Target, glycine cleavage system H protein from Ectocarpus: MASVAVARFSGALRSGAAVRTMRAFTGPSPSLARTGWLAAGAGNKRCMSTVYAESHEYLTVEGDTAKVGITAFAAKALGDVVFVDLPEVGDELEAGDSFGSVESVKAASDVYSPASGEVLEVNEALTESPGILNEDPMGKGWFIKIKMTEPAPDTLMDPAAYETHCEDSA

Starting design, a 63-residue minibinder: EISYREIIREIILEIMREYFEVMRETYLPMKKLARLTGNREEKKRFIREFREVVEFFRYLLNQ

Backbone model:
């Protein structure tokens, strides 16, 4: 009954900080040496690899498509997730674009695409049941699948580098 | 006095949880409409206003 009216009354409040909190740990940092990560064998091998952004998104690449979500580290930091905003199939993303957001009772975070691409699939189960993200963030809690339009940035971390990143951040 | 604050905090948390459930129910058809029409403006406005309300609830929890 009053849910829409409540949302309209709140438009004057501008404390603002919580929505962008996770950005403070990030900046797209060119911390990695110029190693040619992009030499993936076109057409001959089908390998799945996972790389990570400093802002705790993962990109699991298979051929020219990739699965995007947030890591268990990020999900744990947010606490119980209660709302997830995701894009639509057909949306075009550039690396570093915010494509959605995650809300818990205590915190909010924008979610950024690690790579450029077009959204092929959206995990609708996640928007219906956000708690999946806390249960299985790397599996059932995926956010989107994209058709990559450019190779993944070579600034993304491999699993070992990401593990060190989380330890330094803890 | 400390006990009183904890009671108020629990009430606010309960209201927030119900608010999130109602907002998800509103969001889902809006998201589907955005996909079908190609117009994301209404969904974006909803998310912005939703966030402002949630920030207000978080402010109240810190009182």
């Amino acid at each position: 009954m009053a849910s829409v009216a409540v949302a309209r009354f709140s438009g004057a409040l501008r404390s603002g900080a919580a929505v962008r909190t996770m950005r403070a740990f990030t900046g797209p940092s060119p911390s990695l040496a110029r190693t040619g990560w992009l030499a993936a064998g076109a057409g001959n091998k089908r390998c799945m690899s996972t790389v990570y952004a400093e802002s705790h998104e993962y990109l699991t690449v298979e051929g020219d498509t990739a699965k995007v979500g947030i890591t268990a580290f990020a999900a744990k930091a947010l606490g119980d997730v209660v709302f997830v905003d995701l894009p639509e199939v057909g949306d075009e993303l550039e690396a570093g674009d915010s494509f959605g957001s995650v809300e818990s009772v205590k915190a909010a975070s924008d979610v950024y695409s690690p790579a450029s691409g077009e959204v092929l699939e959206v995990n609708e189960a996640l928007t219906e049941s956000p708690g999946i993200l806390n249960e299985d963030p790397m599996g059932k809690g995926w956010f989107i699948k994209i058709k990559m339009t450019e190779p993944a940035p070579d600034t993304l971390m491999d699993p070992a580098a990401y593990e060190t990143h989380c330890e330094d951040s803890a | 006095e400390i006990s009183y604050r904890e009671i108020i905090r629990e009430i606010i948390l309960e209201i927030m949880r119900e608010y999130f459930e109602v907002m998800r129910e509103t969001y889902l058809p809006m998201k589907k409409l955005a996909r079908l029409t190609g117009n994301r403006e209404e969904k974006k406005r909803f998310i912005r206003e939703f966030r402002e309300v949630v920030e207000f609830f978080r402010y109240l929890l810190n009182q």

The binder's two helices lie across the target's strand from Val82 to Asp85 and the loop after it. They also reach the target's stretch from Glu103 to Asp110 and the helical surface from Glu124 to Pro130. The site mixes nonpolar side chains, such as Val82, Phe83 and Val105, with many acidic ones. All structures here are models, and every effect on binding is an estimate that no experiment has tested.

Each step mutates the best design so far, called the incumbent, and is compared with it.

## Step 1: Lys43

Alanine goes in place of the binder's Lys43, on helix 2. The lysine forms salt bridges with the target's Asp85 and Glu88 and a hydrogen bond to its Leu86 backbone. On this prediction, the mutation would make binding much weaker. The variant has no reliable docked position, probably because a methyl group can neither offset the acids nor donate a hydrogen bond.

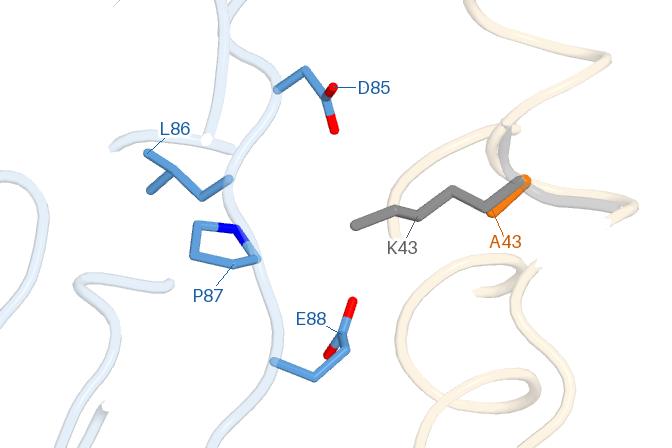
Alanine (orange) in place of Lys43 (gray), overlaid on the incumbent's pose, with target Asp85, Leu86, Pro87 and Glu88 in blue. These views use one predicted model apiece and draw its polar contacts as dashes; the description keeps to bonds found in a majority of the models.

## Step 2: Glu49 and Phe56

Helix 2 takes aspartate in place of Glu49 and methionine in place of Phe56. The glutamate grazes the target's Ala7 and Ser10, and the phenylalanine rests on its Leu13. When both are applied, predicted binding should persist about unchanged. Neither new residue keeps a stable contact, suggesting that the target's N-terminal region contributes little here. The incumbent stays.

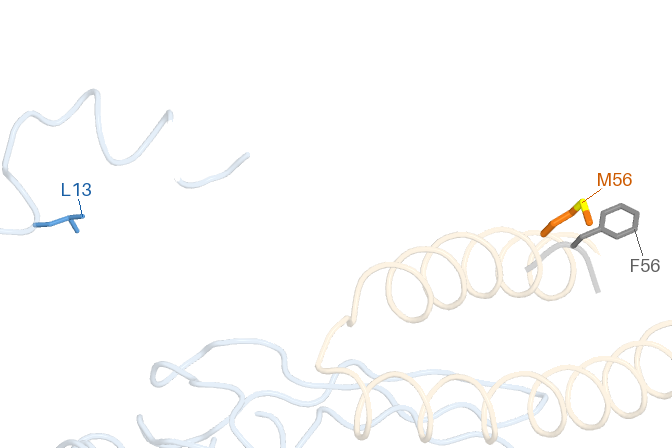
Methionine in place of Phe56, with target Leu13.

## Step 3: Arg51 and Glu55

Phenylalanine goes in place of Arg51 and aspartate in place of Glu55. The arginine pairs with the target's Glu103 and Asp110, hydrogen-bonds to Ser101 and touches Val19; the glutamate only brushes target Ala17 and Val19. For this pair, predicted binding is far lower. No convincing complex emerges. Trading a cation for a nonpolar ring beside acids is the likelier cause, though the mutations are not separated.

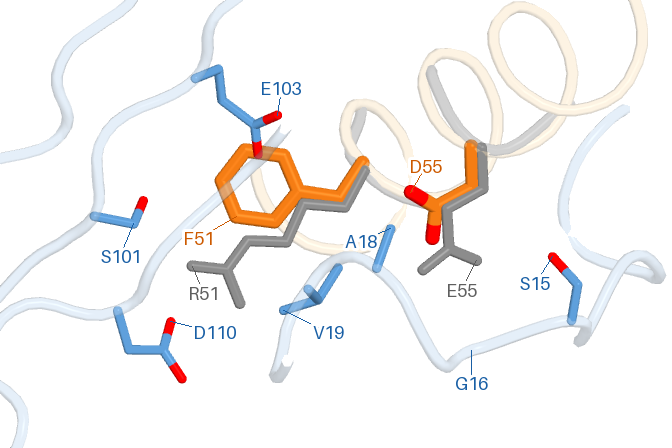
Phenylalanine and aspartate in place of Arg51 and Glu55, overlaid on the incumbent's pose near target Val19, Ser101, Glu103 and Asp110.

## Step 4: Leu13 and Ile47

This step puts glutamine in place of Leu13, which scarcely reaches the target's Val105 from helix 1, and valine in place of Ile47, which lies against target Phe83 and Asp85. Here the mutations raise predicted binding, and both are carried forward. Gln13 and the binder's Arg17 now pack against Val105, while Val47 retains only Asp85. Helix 1 may sit better as a result, but neither mutation can be credited alone.

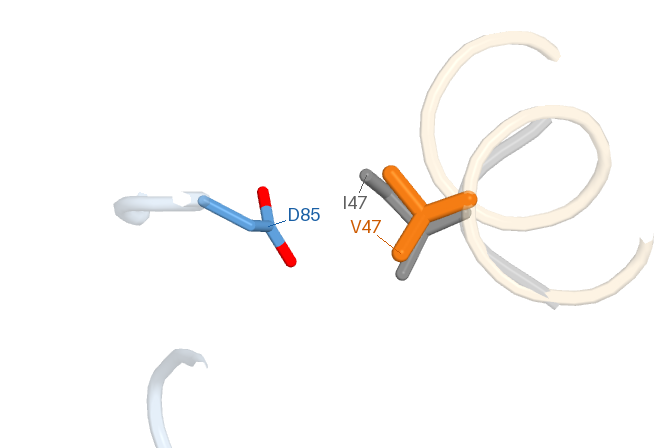
Valine in place of Ile47 beside target Asp85, with the earlier binder overlaid on the new pose.

## Step 5: Leu28

Helix 1 takes phenylalanine in place of Leu28, which packs against the target's Thr127 and Glu128. Relative to the incumbent, this greatly weakens the modeled association. The ring touches the same residues, but the binder's Gln13 and Arg17 lose target Val105, and its Phe20 loses Phe83. The extra bulk may lever helix 1 out of position.

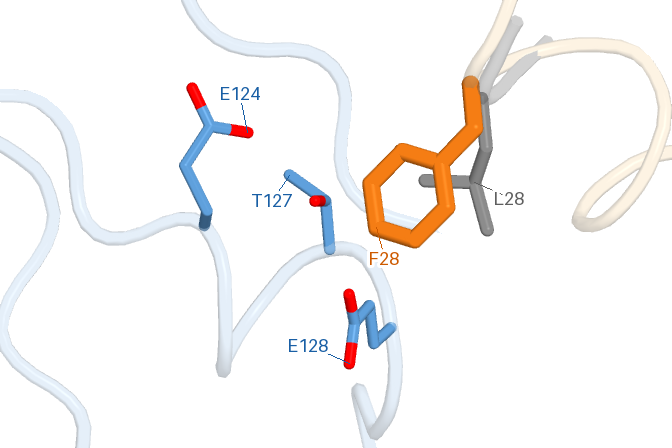
Phenylalanine in place of Leu28, with target Glu124, Thr127 and Glu128.

## Step 6: Lys31

Arginine goes in place of Lys31. The lysine bridges the target's Glu88 and Glu124, hydrogen-bonds to the Pro87 backbone and packs against Leu86, Glu88 and Thr127. In terms of predicted binding, this makes the binder inferior to the incumbent. Arginine keeps those polar links and adds a hydrogen bond to the target's Leu86 backbone, but loses the packing. Its broad, flat tip probably fits less snugly than the slender lysine.

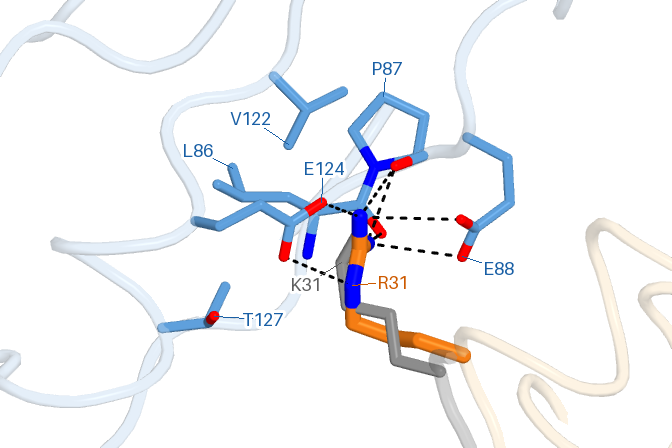
Arginine in place of Lys31, with target Leu86, Pro87, Glu88, Glu124 and Thr127.

## Step 7: Phe20

Helix 1 takes alanine in place of Phe20, whose ring contacts the target's Val82, Phe83, Glu103, Ser104 and Val105. On this prediction, the mutation would make binding stronger, and it joins the incumbent. Ala20 touches only Val82, but the binder's Arg17 gains a salt bridge with target Asp80, Arg35 reaches Glu88, and Phe50 reaches Glu103. Despite its extensive contacts, the ring may have been crowding the interface.

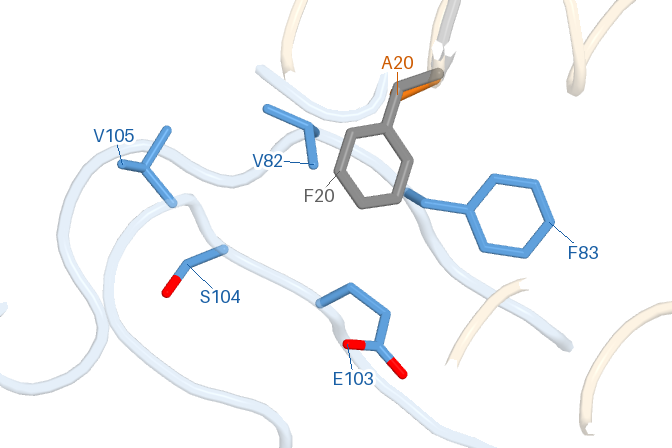
Alanine in place of Phe20, with target Val82, Phe83 and Glu103 to Val105.

## Step 8: Phe46 and Leu61

Tyrosine goes in place of Phe46 and phenylalanine in place of Leu61. These helix 2 residues only skim the target, at Phe83 and Val105 respectively. When both are applied, the modeled binding should weaken. Phe61 packs against target Val105 and Lys106, Tyr46 makes no lasting contact, and the binder's Arg17 leaves Val105. The contacts give no clear explanation, and the pair is dropped.

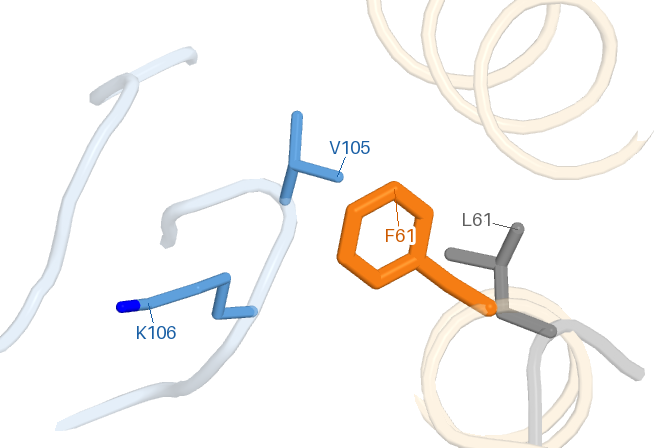
Phenylalanine in place of Leu61, with target Val105 and Lys106.

## Step 9: Arg24 and Phe50

This step puts tryptophan in place of Arg24 and glutamate in place of Phe50. The arginine hydrogen-bonds to the target's Val82 backbone and lies against Phe83 and Pro130; the phenylalanine touches target Phe83 and Glu103. For this pair, predicted binding is much lower. The model finds no dependable placement. Either a bulky indole at the backbone contact or a new acid near Glu103 could be responsible.

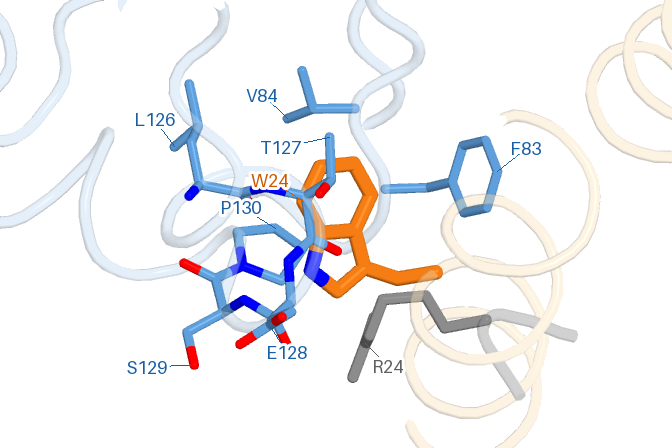
Tryptophan in place of Arg24, overlaid on the incumbent's pose near target Phe83, Val84 and Leu126 to Pro130.

## Step 10: Ala20 and Glu52

Glutamate goes in place of Ala20, which touches the target's Val82, and histidine in place of Glu52, which grazes target Ala2. Here the mutations sharply lower predicted binding. Glu20 still meets Val82 and His52 has no stable partner. The binder's Gln13 and Met16 lose target Val105, and Arg17 loses Asp80. A larger, charged residue at position 20 plausibly displaces this end of helix 1, though His52 may contribute.

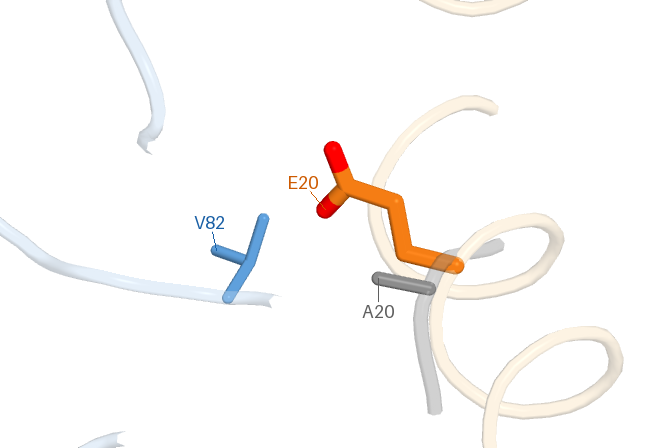
Glutamate in place of Ala20, with target Val82.

## Step 11: Val54 and Glu55

Helix 2 takes leucine in place of Val54 and alanine in place of Glu55. The valine just reaches the target's Glu103 and Ser104, and the glutamate brushes target Val6 and Phe9. Relative to the incumbent, the pair leaves the predicted association about the same and is not kept. Ala55 has no steady partner. Leu54 packs against Glu103 while the binder's Phe50 loses it, so one contact may simply replace another.

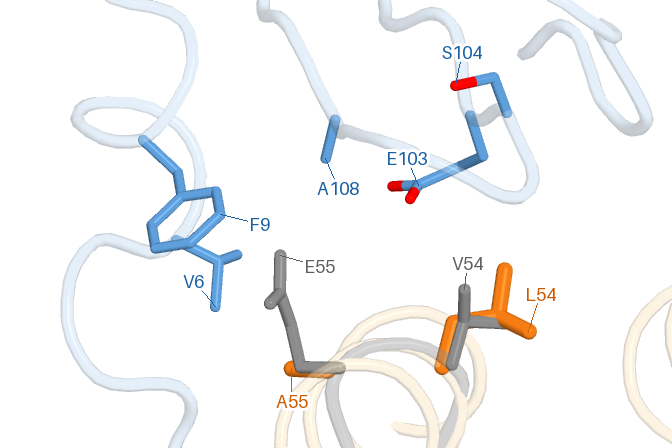
Leucine and alanine in place of Val54 and Glu55, with target Val6, Phe9, Glu103 and Ser104.

## Step 12: Phe50

Valine goes in place of Phe50, which rests on the target's Phe83 and Glu103. In terms of binding, this presumably puts the binder on par with the incumbent, which stays. Val50 keeps Phe83 and gives up Glu103. A small nonpolar side chain appears sufficient here.

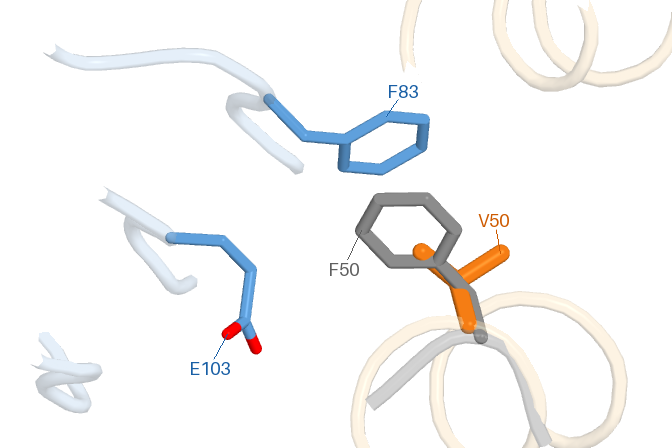
Valine in place of Phe50, with target Phe83 and Glu103.

## Step 13: Arg40 and Arg51

This step puts phenylalanine in place of Arg40 and glutamine in place of Arg51. Arg40 lies against the target's Glu88 and pairs with Asp91; Arg51 pairs with target Glu103 and Asp110. On this prediction, the mutations would make binding far weaker. Phe40 still touches Glu88 and Gln51 hydrogen-bonds to Ser101 and Glu103, but neither can form a salt bridge. The binder's Tyr27 also loses its packing on target Asp85 and Thr127 and its bond to the Leu86 backbone. Lost positive charge is a likely cause, with each position's share unknown.

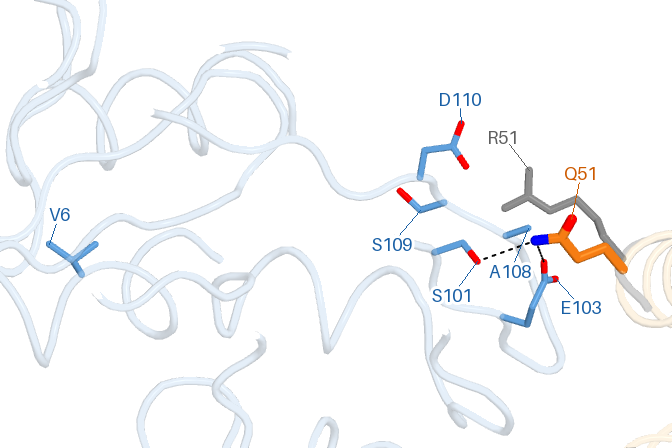
Glutamine in place of Arg51, with target Ser101, Glu103 and Asp110.

## Step 14: Phe50 and Val54

Valine goes in place of Phe50, which contacts the target's Phe83 and Glu103, and leucine in place of Val54, which skims target Glu103 and Ser104. When both are applied, predicted binding should strengthen, and the pair enters the incumbent. Val50 holds Phe83 while Leu54 takes over at Glu103. Neither gave a predicted gain earlier, valine alone or leucine with Ala55. The positions are a helical turn apart, so shrinking one may make room for enlarging the other.

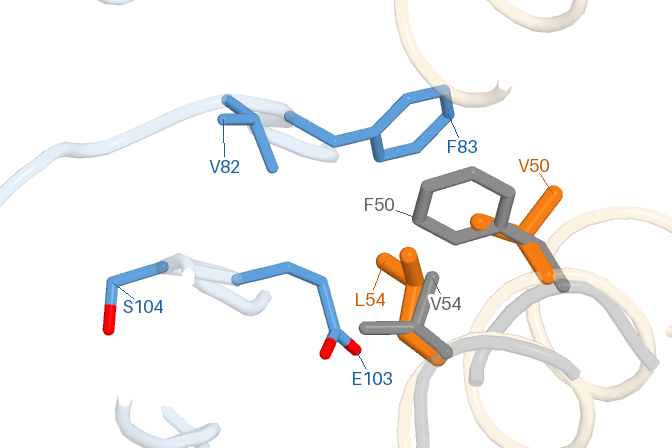
Valine and leucine in place of Phe50 and Val54, with target Val82, Phe83, Glu103 and Ser104.

## Step 15: Met16 and Lys43

Phenylalanine goes in place of Met16, which packs against the target's Val105, and serine in place of Lys43, the partner of target Asp85, Glu88 and the Leu86 backbone. For this pair, predicted binding is much lower. No trustworthy pose is found, as with alanine at position 43. Losing the lysine could account for that, leaving the effect of Phe16 unknown.

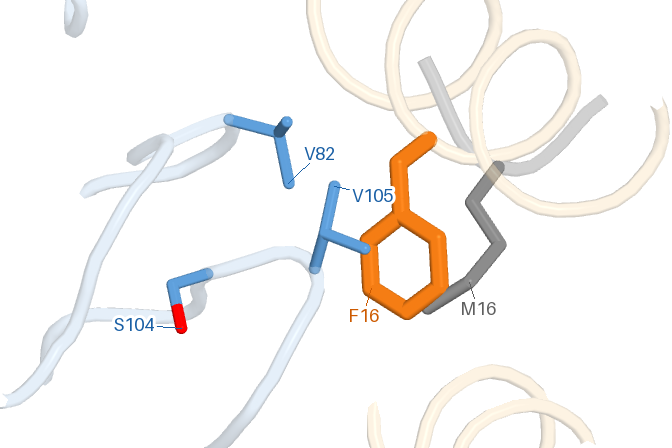
Phenylalanine in place of Met16, overlaid on the incumbent's pose near target Val82, Ser104 and Val105.

## Step 16: Met23 and Leu54

This step puts arginine in place of Met23, which grazes the target's Phe83, and tyrosine in place of Leu54, which packs against target Glu103. Here the mutations greatly lower predicted binding. Arg23 lies on Phe83 and pairs with Glu103, but Tyr54 only brushes target Val82 and Glu103, and the binder's Arg24 and Val50 lose their packing on Phe83. The larger residues may crowd the center, at a cost the new salt bridge does not repay.

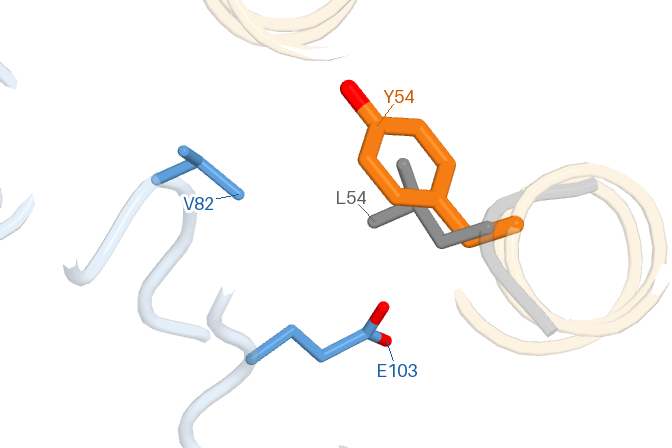
Tyrosine in place of Leu54, with target Val82 and Glu103.

## Step 17: Lys31 and Arg58

Aspartate goes in place of Lys31, the partner of the target's Glu88 and Glu124, and leucine in place of Arg58. That arginine pairs with target Glu103, hydrogen-bonds to the Ser104 and Ala107 backbone and lies along Lys106 to Ala108. Relative to the incumbent, the pair severely weakens the modeled association. Leu58 keeps only the packing. Asp31 sits near target Glu88, and the binder's Glu55 is now close to Glu103, so repulsion probably compounds the lost salt bridges.

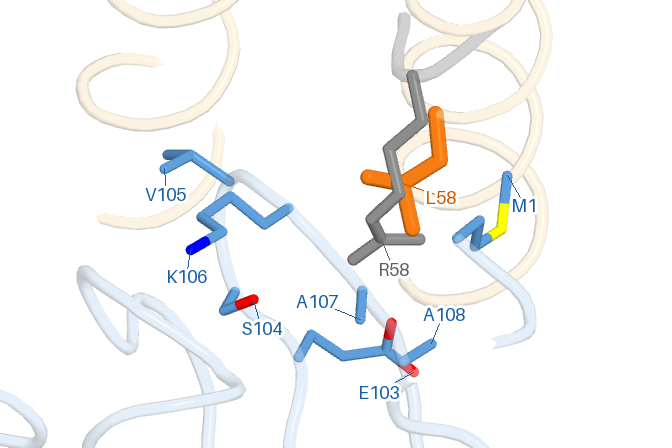
Leucine in place of Arg58, with target Glu103 to Ala108.

## Step 18: Arg58

Helix 2 takes glutamate in place of Arg58, which bridges to the target's Glu103 and bonds to the backbone at Ser104 and Ala107. In terms of predicted binding, this makes the binder far inferior to the incumbent. The pose moves, Glu58 touches only target Lys106, and the binder's Gln13 loses Val105. Like leucine, glutamate can neither pair with an acid nor donate to backbone carbonyls, which likely explains the loss.

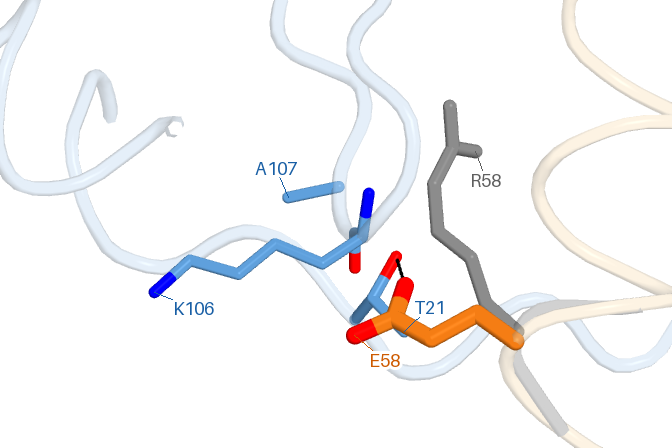
Glutamate in place of Arg58 near target Thr21, Lys106 and Ala107, with the incumbent overlaid on the new pose.

## Step 19: Arg24 and Ala34

Alanine goes in place of Arg24, which bonds to the target's Val82 backbone and contacts Phe83 and Pro130, and lysine in place of Ala34, which just reaches target Glu88. On this prediction, the mutations would make binding much weaker. Ala24 retains only Phe83, and Lys34 finds no steady partner. The binder's Leu28 loses target Thr127, and Lys31 loses Leu86 and Pro87. Arg24 may anchor helix 1, although it is never mutated alone.

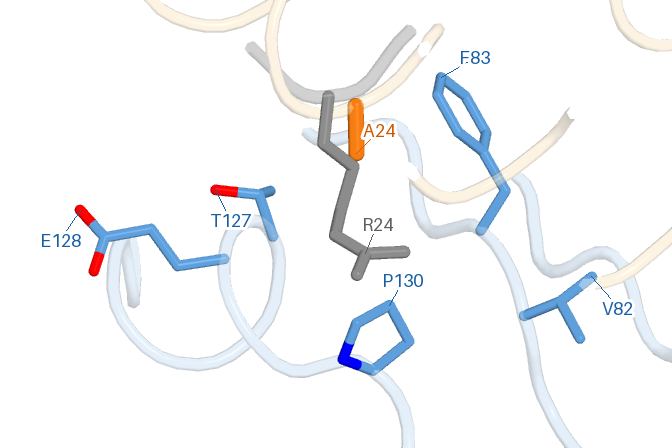
Alanine in place of Arg24, with target Val82, Phe83, Thr127, Glu128 and Pro130.

## The resulting design

The best design overall comes from step 14: EISYREIIREIIQEIMREYAEVMRETYLPMKKLARLTGNREEKKRFVREVREVLEFFRYLLNQ

It carries Gln13, Ala20, Val47, Val50 and Leu54. Its modeled interface is confident, and it is predicted to bind far better than the start.

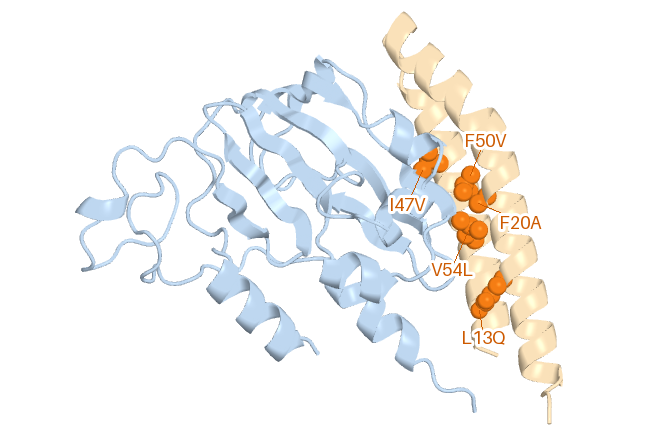
The final complex, with the target pale blue, the binder pale orange and the mutated side chains as orange spheres.

## What the target wants

The predictions favor long, positively charged side chains that meet the target's acids and backbone together. The clearest cases are binder Lys43, at target Asp85, Leu86 and Glu88, and binder Arg58, at Glu103 and the adjoining loop. At position 31, facing target Glu88 and Glu124, lysine is preferred to arginine. The binder's Arg24, Arg40 and Arg51 also look worth keeping, though that evidence comes from paired mutations. Its Tyr27, never mutated, hydrogen-bonds to target Asp85 and Leu86.

Between these anchors, the models favor modest nonpolar residues: alanine at 20 against target Val82, leucine at 28 against Thr127 and Glu128, and valine at 50 with leucine at 54 over Phe83 and Glu103. Gln13, beside target Val105, and Val47, beside Asp85, are supported only together.

The predictions argue against removing or reversing the anchoring charges, putting aromatic rings at 20 or 28, and probably placing an acid at 20 or a ring at 54. Contacts with the target's N-terminal region seem dispensable, and extra contacts are a poor guide when they disturb the fit elsewhere.